# Minibinder variants against Ssed_2518

The target is the YcgL domain-containing protein Ssed_2518, from Gammaproteobacteria.

Target sequence: MICAVYKSRRKVDSYLFVEKRNVFERVPDALMKMFGEPDLVMMLPLMKRDHLGFADINKVKSELAEKGYYLQLPPPKVNLLEQHKLEIGYSRD

Starting binder sequence: MSIEEKIKILRKAIKKARKEAKKFSKEDREQFELIADNLIDAIKQGIMPSLRDVNRLFGGFSPKVLKLAVKAYKKAIEKIEELENQ

Every structure and binding outcome here is computed, not measured.

1. Is the binder with R56I and L57N worth synthesizing for tighter binding? Prediction: No, it probably binds far worse than the starting design, which remains the incumbent, the best so far. In the binder's third helix, Arg56 hydrogen-bonds to the backbone of target Asp13 and Leu73, while Leu57 rests against target Val5 and Tyr15. The candidate cannot be placed reliably on the target. Losing either set of contacts could be responsible.

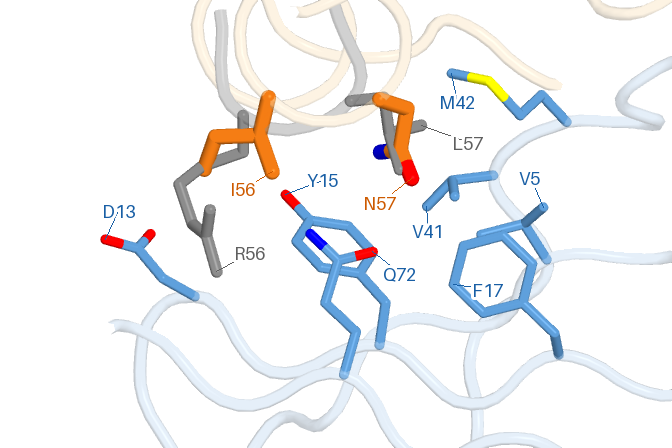
Close-up of L57N and R56I, with old side chains gray, new ones orange and target residues, including Val5, Asp13 and Tyr15, blue. Each close-up shows one of several predicted models, with close polar atoms joined by dashes; the text follows the consensus of the predictions, so the two can differ.

2. How should P49W with R56K compare with the incumbent? Prediction: Binding is likely to be greatly impaired. Binder Pro49 sits in a loop against Val41 and Met42 on a target strand. Tryptophan is much bulkier and lacks proline's backbone constraint, while lysine keeps arginine's charge but offers less hydrogen bonding. No dependable bound structure emerges to show which matters.

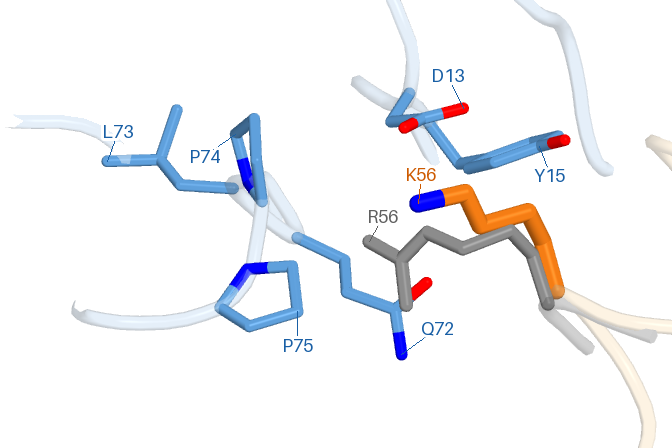
R56K laid onto the earlier design's pose, near target Asp13, Tyr15 and Leu73.

3. Are E27V and L57Q together a gain, a loss or a wash? Prediction: A wash, so the incumbent stays. Glu27, in the binder's second helix, only grazes target His51, and valine makes no lasting contact. Binder Gln57 trades leucine's contacts for packing against target Met42 and a hydrogen bond to target Gln72. Elsewhere some packing is lost, but binder Asn38 gains a hydrogen bond to the backbone of target Met43, so the changes may offset each other.

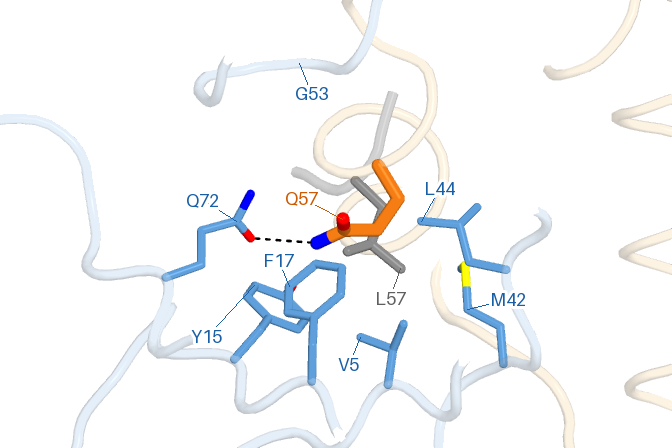
L57Q among target Val5, Tyr15, Met42 and Gln72.

4. Is L57N alone worth making for tighter binding? Prediction: No, it probably binds far worse. Without the leucine that meets target Val5 and Tyr15, the binder has no convincing placement, so this mutation could by itself account for candidate 1. Since glutamine is tolerated in candidate 3, polarity alone is an unlikely cause. Asparagine may be too short to provide either leucine's packing or glutamine's substitute contacts.

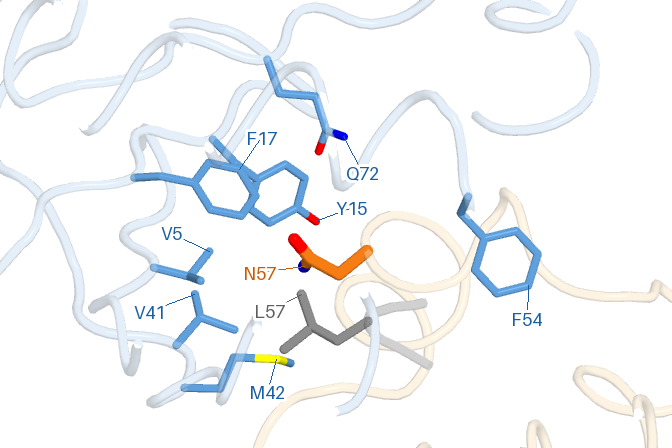
L57N with target Val5, Tyr15, Met42 and Gln72.

5. What is the expected outcome of L34Y against the incumbent? Prediction: Likely improved binding, and this candidate becomes the incumbent. Leu34, in the binder's second helix, hardly reaches target Leu52. Tyrosine lies against target Leu44, Met47 and Leu52 and hydrogen-bonds to the backbone of target Pro45. Its ring appears to cover a nonpolar patch while its hydroxyl finds a polar partner. Binder Glu30 also gains a hydrogen bond to target His51, and binder Phe61 meets target Phe54.

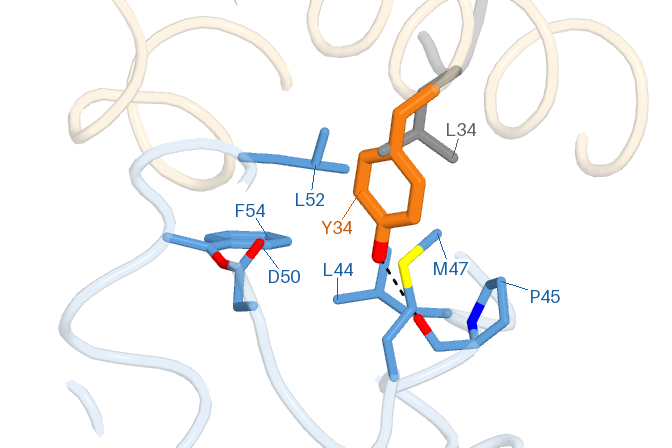
L34Y beside target Leu44, Pro45, Met47 and Leu52.

6. Is adding I47V and P49F a gain, a loss or a wash? Prediction: A large loss. In the incumbent's loop, Ile47 touches target Leu40 and Val41, and Pro49 touches target Val41 and Met42. The candidate's binding position is uncertain. Both replacements are nonpolar, which points to size or loop shape as the difficulty, although their effects cannot be separated.

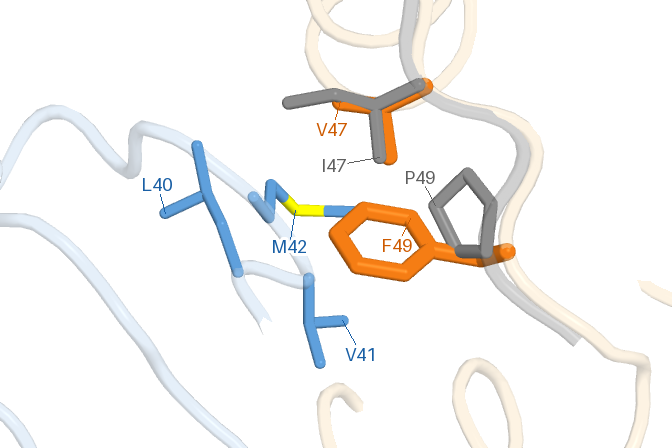
I47V and P49F laid onto the earlier design's pose, by target Leu40, Val41 and Met42.

7. Does Y34E merit synthesis if the goal is tighter binding? Prediction: No, it probably binds worse. Glutamate lies against target Arg49 but gives up the tyrosine's contacts with target Leu44, Met47 and Leu52, along with its backbone hydrogen bond. Binder Asn38 and Phe58 also lose some packing. A charged side chain seems a poor match for the nonpolar patch that the ring covers.

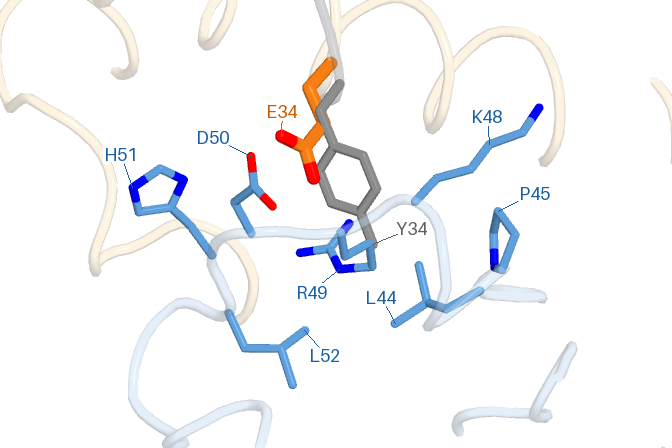
Y34E near target Leu44, Pro45, Arg49 and Leu52.

8. How should P49A with R52Y fare against the incumbent? Prediction: Binding is likely to be much weaker. Alanine only brushes target Val41 and Met42, where proline sits snugly. In the binder's third helix, Tyr52 touches and hydrogen-bonds to target Asp13, but being neutral it cannot keep arginine's salt bridge to that residue. Reduced loop packing, the missing charge pair or both may explain the drop.

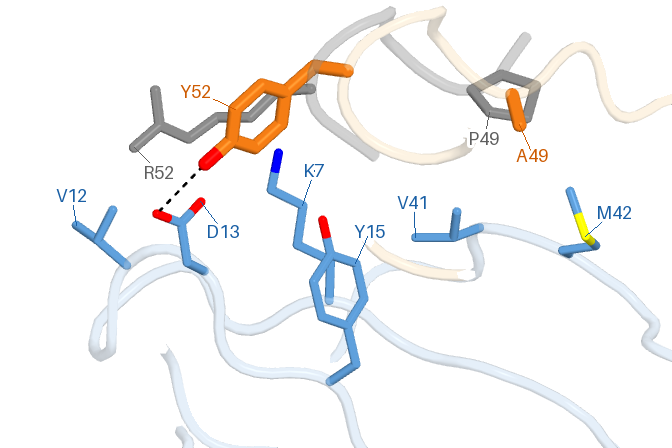
R52Y and P49A with target Asp13, Val41 and Met42.

9. Do D53E and F61I amount to a gain, a loss or a wash? Prediction: A large loss. Asp53, in the binder's third helix, forms a salt bridge with target Lys7 and a hydrogen bond to target Tyr15. The longer glutamate keeps the bridge and the packing but loses that hydrogen bond. Binder Ile61, in a loop, still touches target Phe54, as phenylalanine does. The missing bond may matter, but such modest contact changes do not fully explain the result.

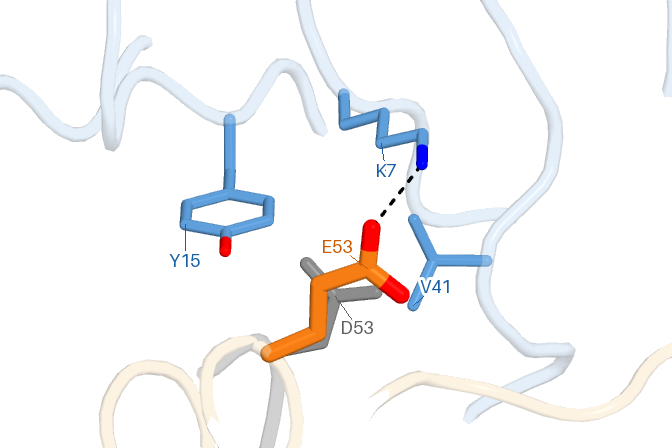
D53E beside target Lys7, Tyr15 and Val41.

10. Is the candidate with Q31M and D53P worth making for higher affinity? Prediction: No, it probably binds far worse. Gln31, in the binder's second helix, hydrogen-bonds to the backbone of target Leu52, a role methionine's side chain cannot fill. Proline at binder position 53 removes the partner of target Lys7 and Tyr15 and may distort the helix. These remain inferences, since the modelled complex is unreliable.

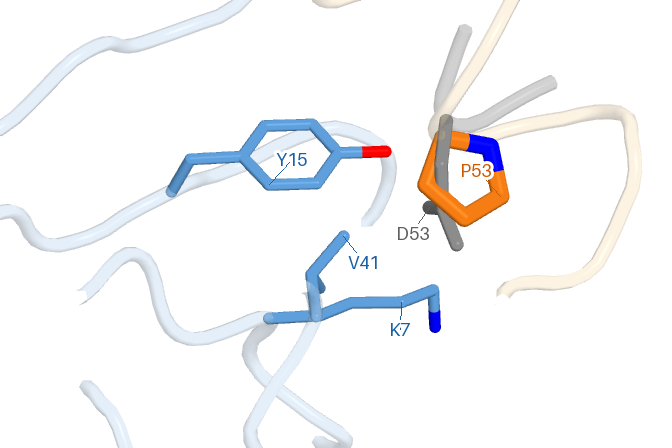
D53P with target Lys7, Tyr15 and Val41.

11. What should Q31R and P49Y do to binding? Prediction: Probably impair it severely relative to the incumbent. No clear binding arrangement emerges. Arginine may not reproduce the fit of binder Gln31 against target Leu52, and tyrosine puts another large ring where the compact proline meets the target strand. This echoes candidates 2 and 6, though each carries a second mutation too.

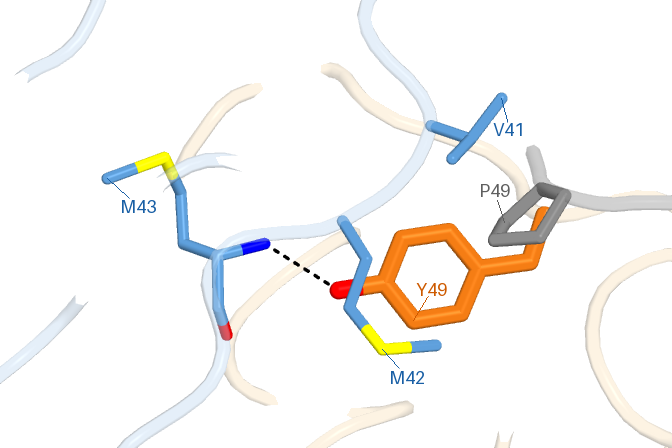
P49Y near target Val41, Met42 and Met43.

12. Is D53Y with L57M a gain, a loss or a wash? Prediction: A large loss. Tyrosine removes the charge that pairs binder Asp53 with target Lys7 and adds considerable bulk. Methionine preserves the nonpolar character of binder Leu57, next to target Val5 and Tyr15. Chemistry makes D53Y the likelier cause, but there is no trustworthy bound structure to check this against.

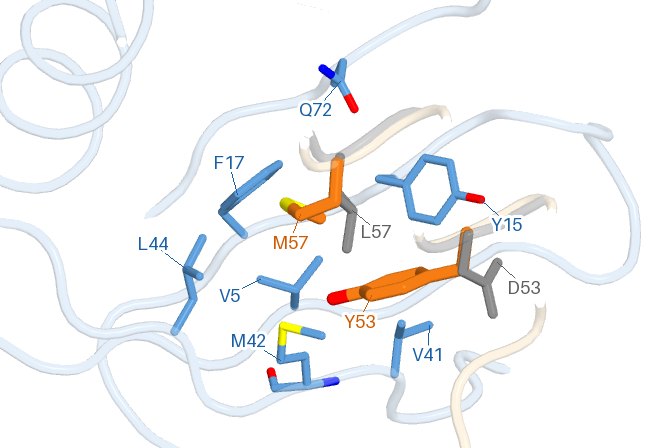
L57M and D53Y laid onto the earlier design's pose, near target Val5, Tyr15 and Val41.

13. Are I47A and N55R worth synthesizing together for tighter binding? Prediction: Yes, likely worth it, and both join Tyr34 in the new incumbent. Alanine keeps isoleucine's contacts with target Leu40 and Val41, while binder position 55, in the third helix, has no persistent target partner before or after. Binder Ala42 and Leu57 now touch target Met42, and binder Gln45 gains a backbone hydrogen bond with target Arg21. Against that, binder Asn38 loses packing and binder Glu30 its bond to target His51. The binder may be settling differently, but neither mutation can take sole credit.

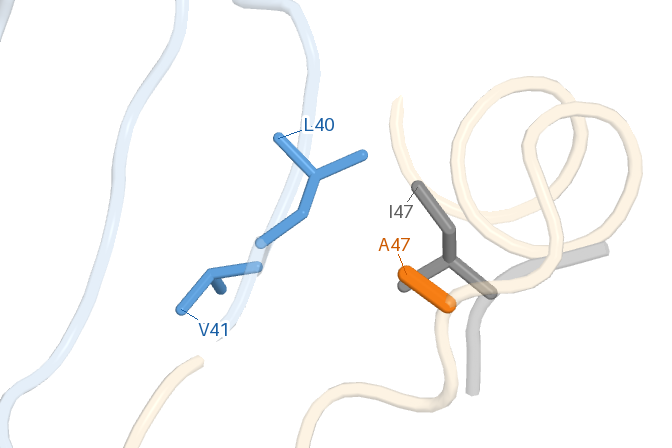
I47A beside target Leu40 and Val41.

14. Where should E27R with F58L stand relative to the incumbent? Prediction: Binding is likely comparable, and neither mutation is kept. Binder position 27 still only skims target His51 despite the reversed charge. In the binder's third helix, Phe58 contacts target Met42, Leu44 and Phe54, of which leucine retains only Met42. Binder Phe61 loses target Gly53, but binder Leu57 picks up target Val41, which may partly compensate.

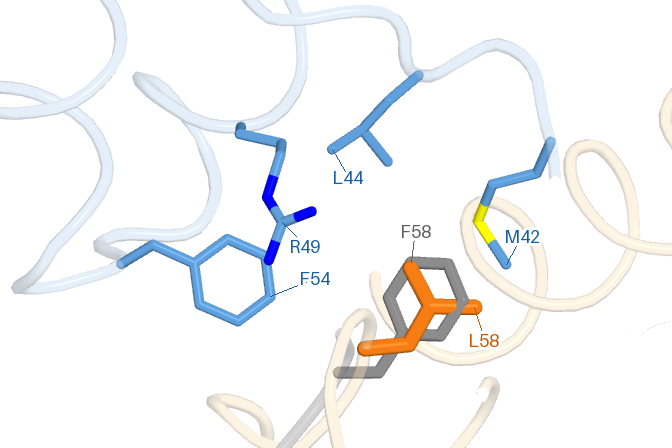
F58L among target Met42, Leu44 and Phe54.

15. Do D53Q and L57I give a gain, a loss or a wash? Prediction: A large loss. Glutamine can form hydrogen bonds but cannot replace aspartate's salt bridge to target Lys7. Isoleucine branches closer to the backbone than leucine and may fit less well against target Val5, Tyr15 and Met42. The candidate finds no well-defined position on the target, and either change could contribute.

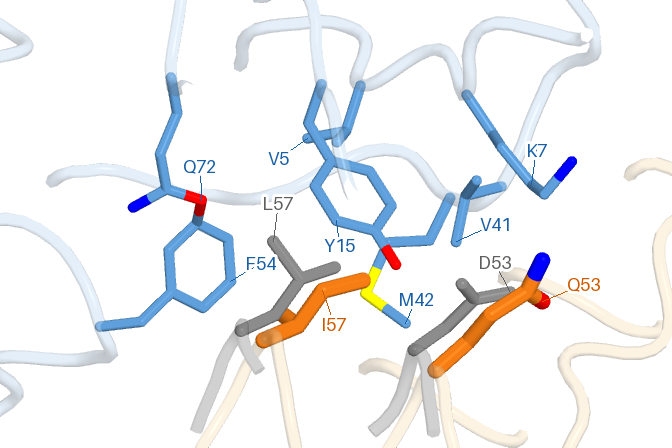
L57I and D53Q with target Val5, Lys7, Tyr15 and Met42.

16. Does N38I with G60H deserve synthesis for tighter binding? Prediction: Yes, it probably binds better, and it becomes the incumbent. Asn38, in the binder's second helix, makes only glancing contact with the target strand from Met42 to Pro45. Isoleucine settles against target Met42 and Pro45, plausibly a better match for those nonpolar side chains. Binder loop position 60 stays in faint contact with the target, and binder Phe58 loses target Leu44. The contacts point toward N38I, but it is not tested alone.

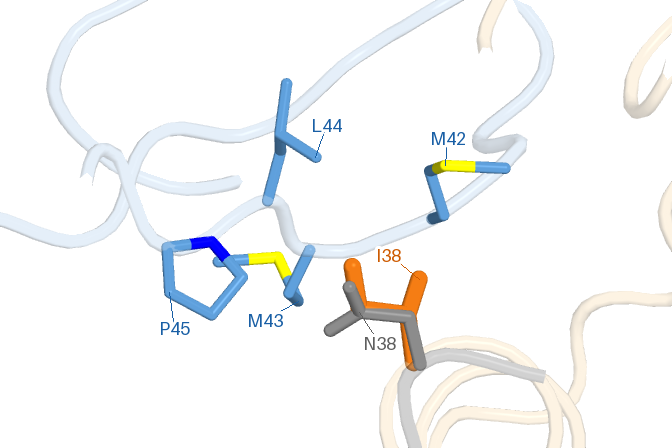
N38I along target Met42, Met43, Leu44 and Pro45.

17. What outcome is expected for Y34K with P49F? Prediction: Binding is likely far weaker than the incumbent's. Lysine removes the ring that lies against target Leu44, Pro45 and Met47 and brings a charge to that patch. Phenylalanine replaces the proline beside target Val41 and Met42. Both changes resemble ones in earlier unfavorable candidates, but this complex is too uncertain to show new contacts.

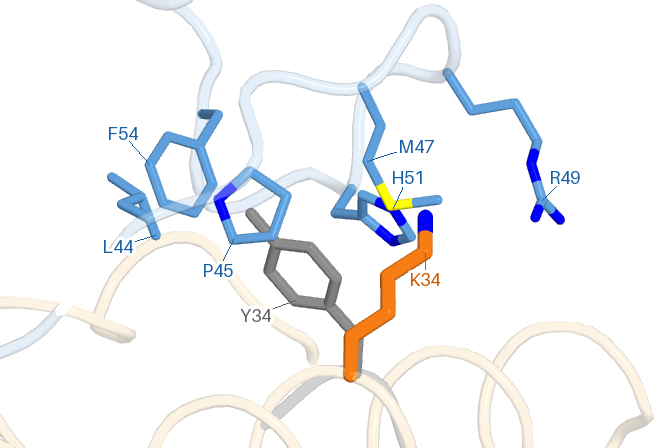
Y34K laid onto the earlier design's pose, near target Leu44, Pro45 and Met47.

The best design overall is candidate 16, which carries L34Y, N38I, I47A, N55R and G60H. Its interface is modelled with confidence, and it is predicted to bind far better than the starting design.

Final binder sequence: MSIEEKIKILRKAIKKARKEAKKFSKEDREQFEYIADILIDAIKQGAMPSLRDVRRLFGHFSPKVLKLAVKAYKKAIEKIEELENQ

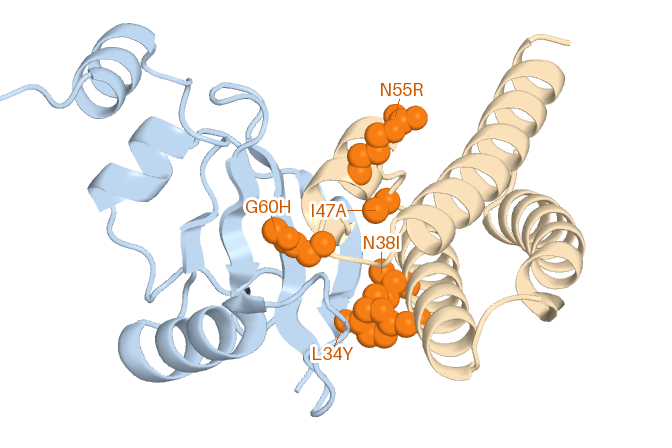
The whole final complex, with the target pale blue, the binder pale orange and side chains that differ from the start as orange spheres.

The predictions favor a binder that covers the nonpolar target strand from Leu40 to Pro45. Binder Tyr34, the only improvement isolated as a single mutation, combines ring packing with a backbone hydrogen bond. Nonpolar Ile38 and compact Ala42, Ala47 and Pro49 continue the binder's coverage, while its Gln45 hydrogen-bonds to target Arg21. Binder Leu57 meets target Val5, Tyr15 and Met42, and binder Phe58 and Phe61 meet target Phe54.

They also favor matched polar groups on the binder's third helix: Arg52 for target Asp13, Asp53 for target Lys7 and Tyr15, and Arg56 for the backbone of target Leu73. Binder position 27 appears permissive, and glutamine at 57 and leucine at 58 are each tolerated alongside a change there.

On the binder, the predictions argue most directly against asparagine at 57 and glutamate at 34. Every candidate that replaces Pro49, Arg52, Asp53 or Arg56 is also predicted to bind far worse, so keeping them is the safer choice, although each of those candidates carries a second mutation.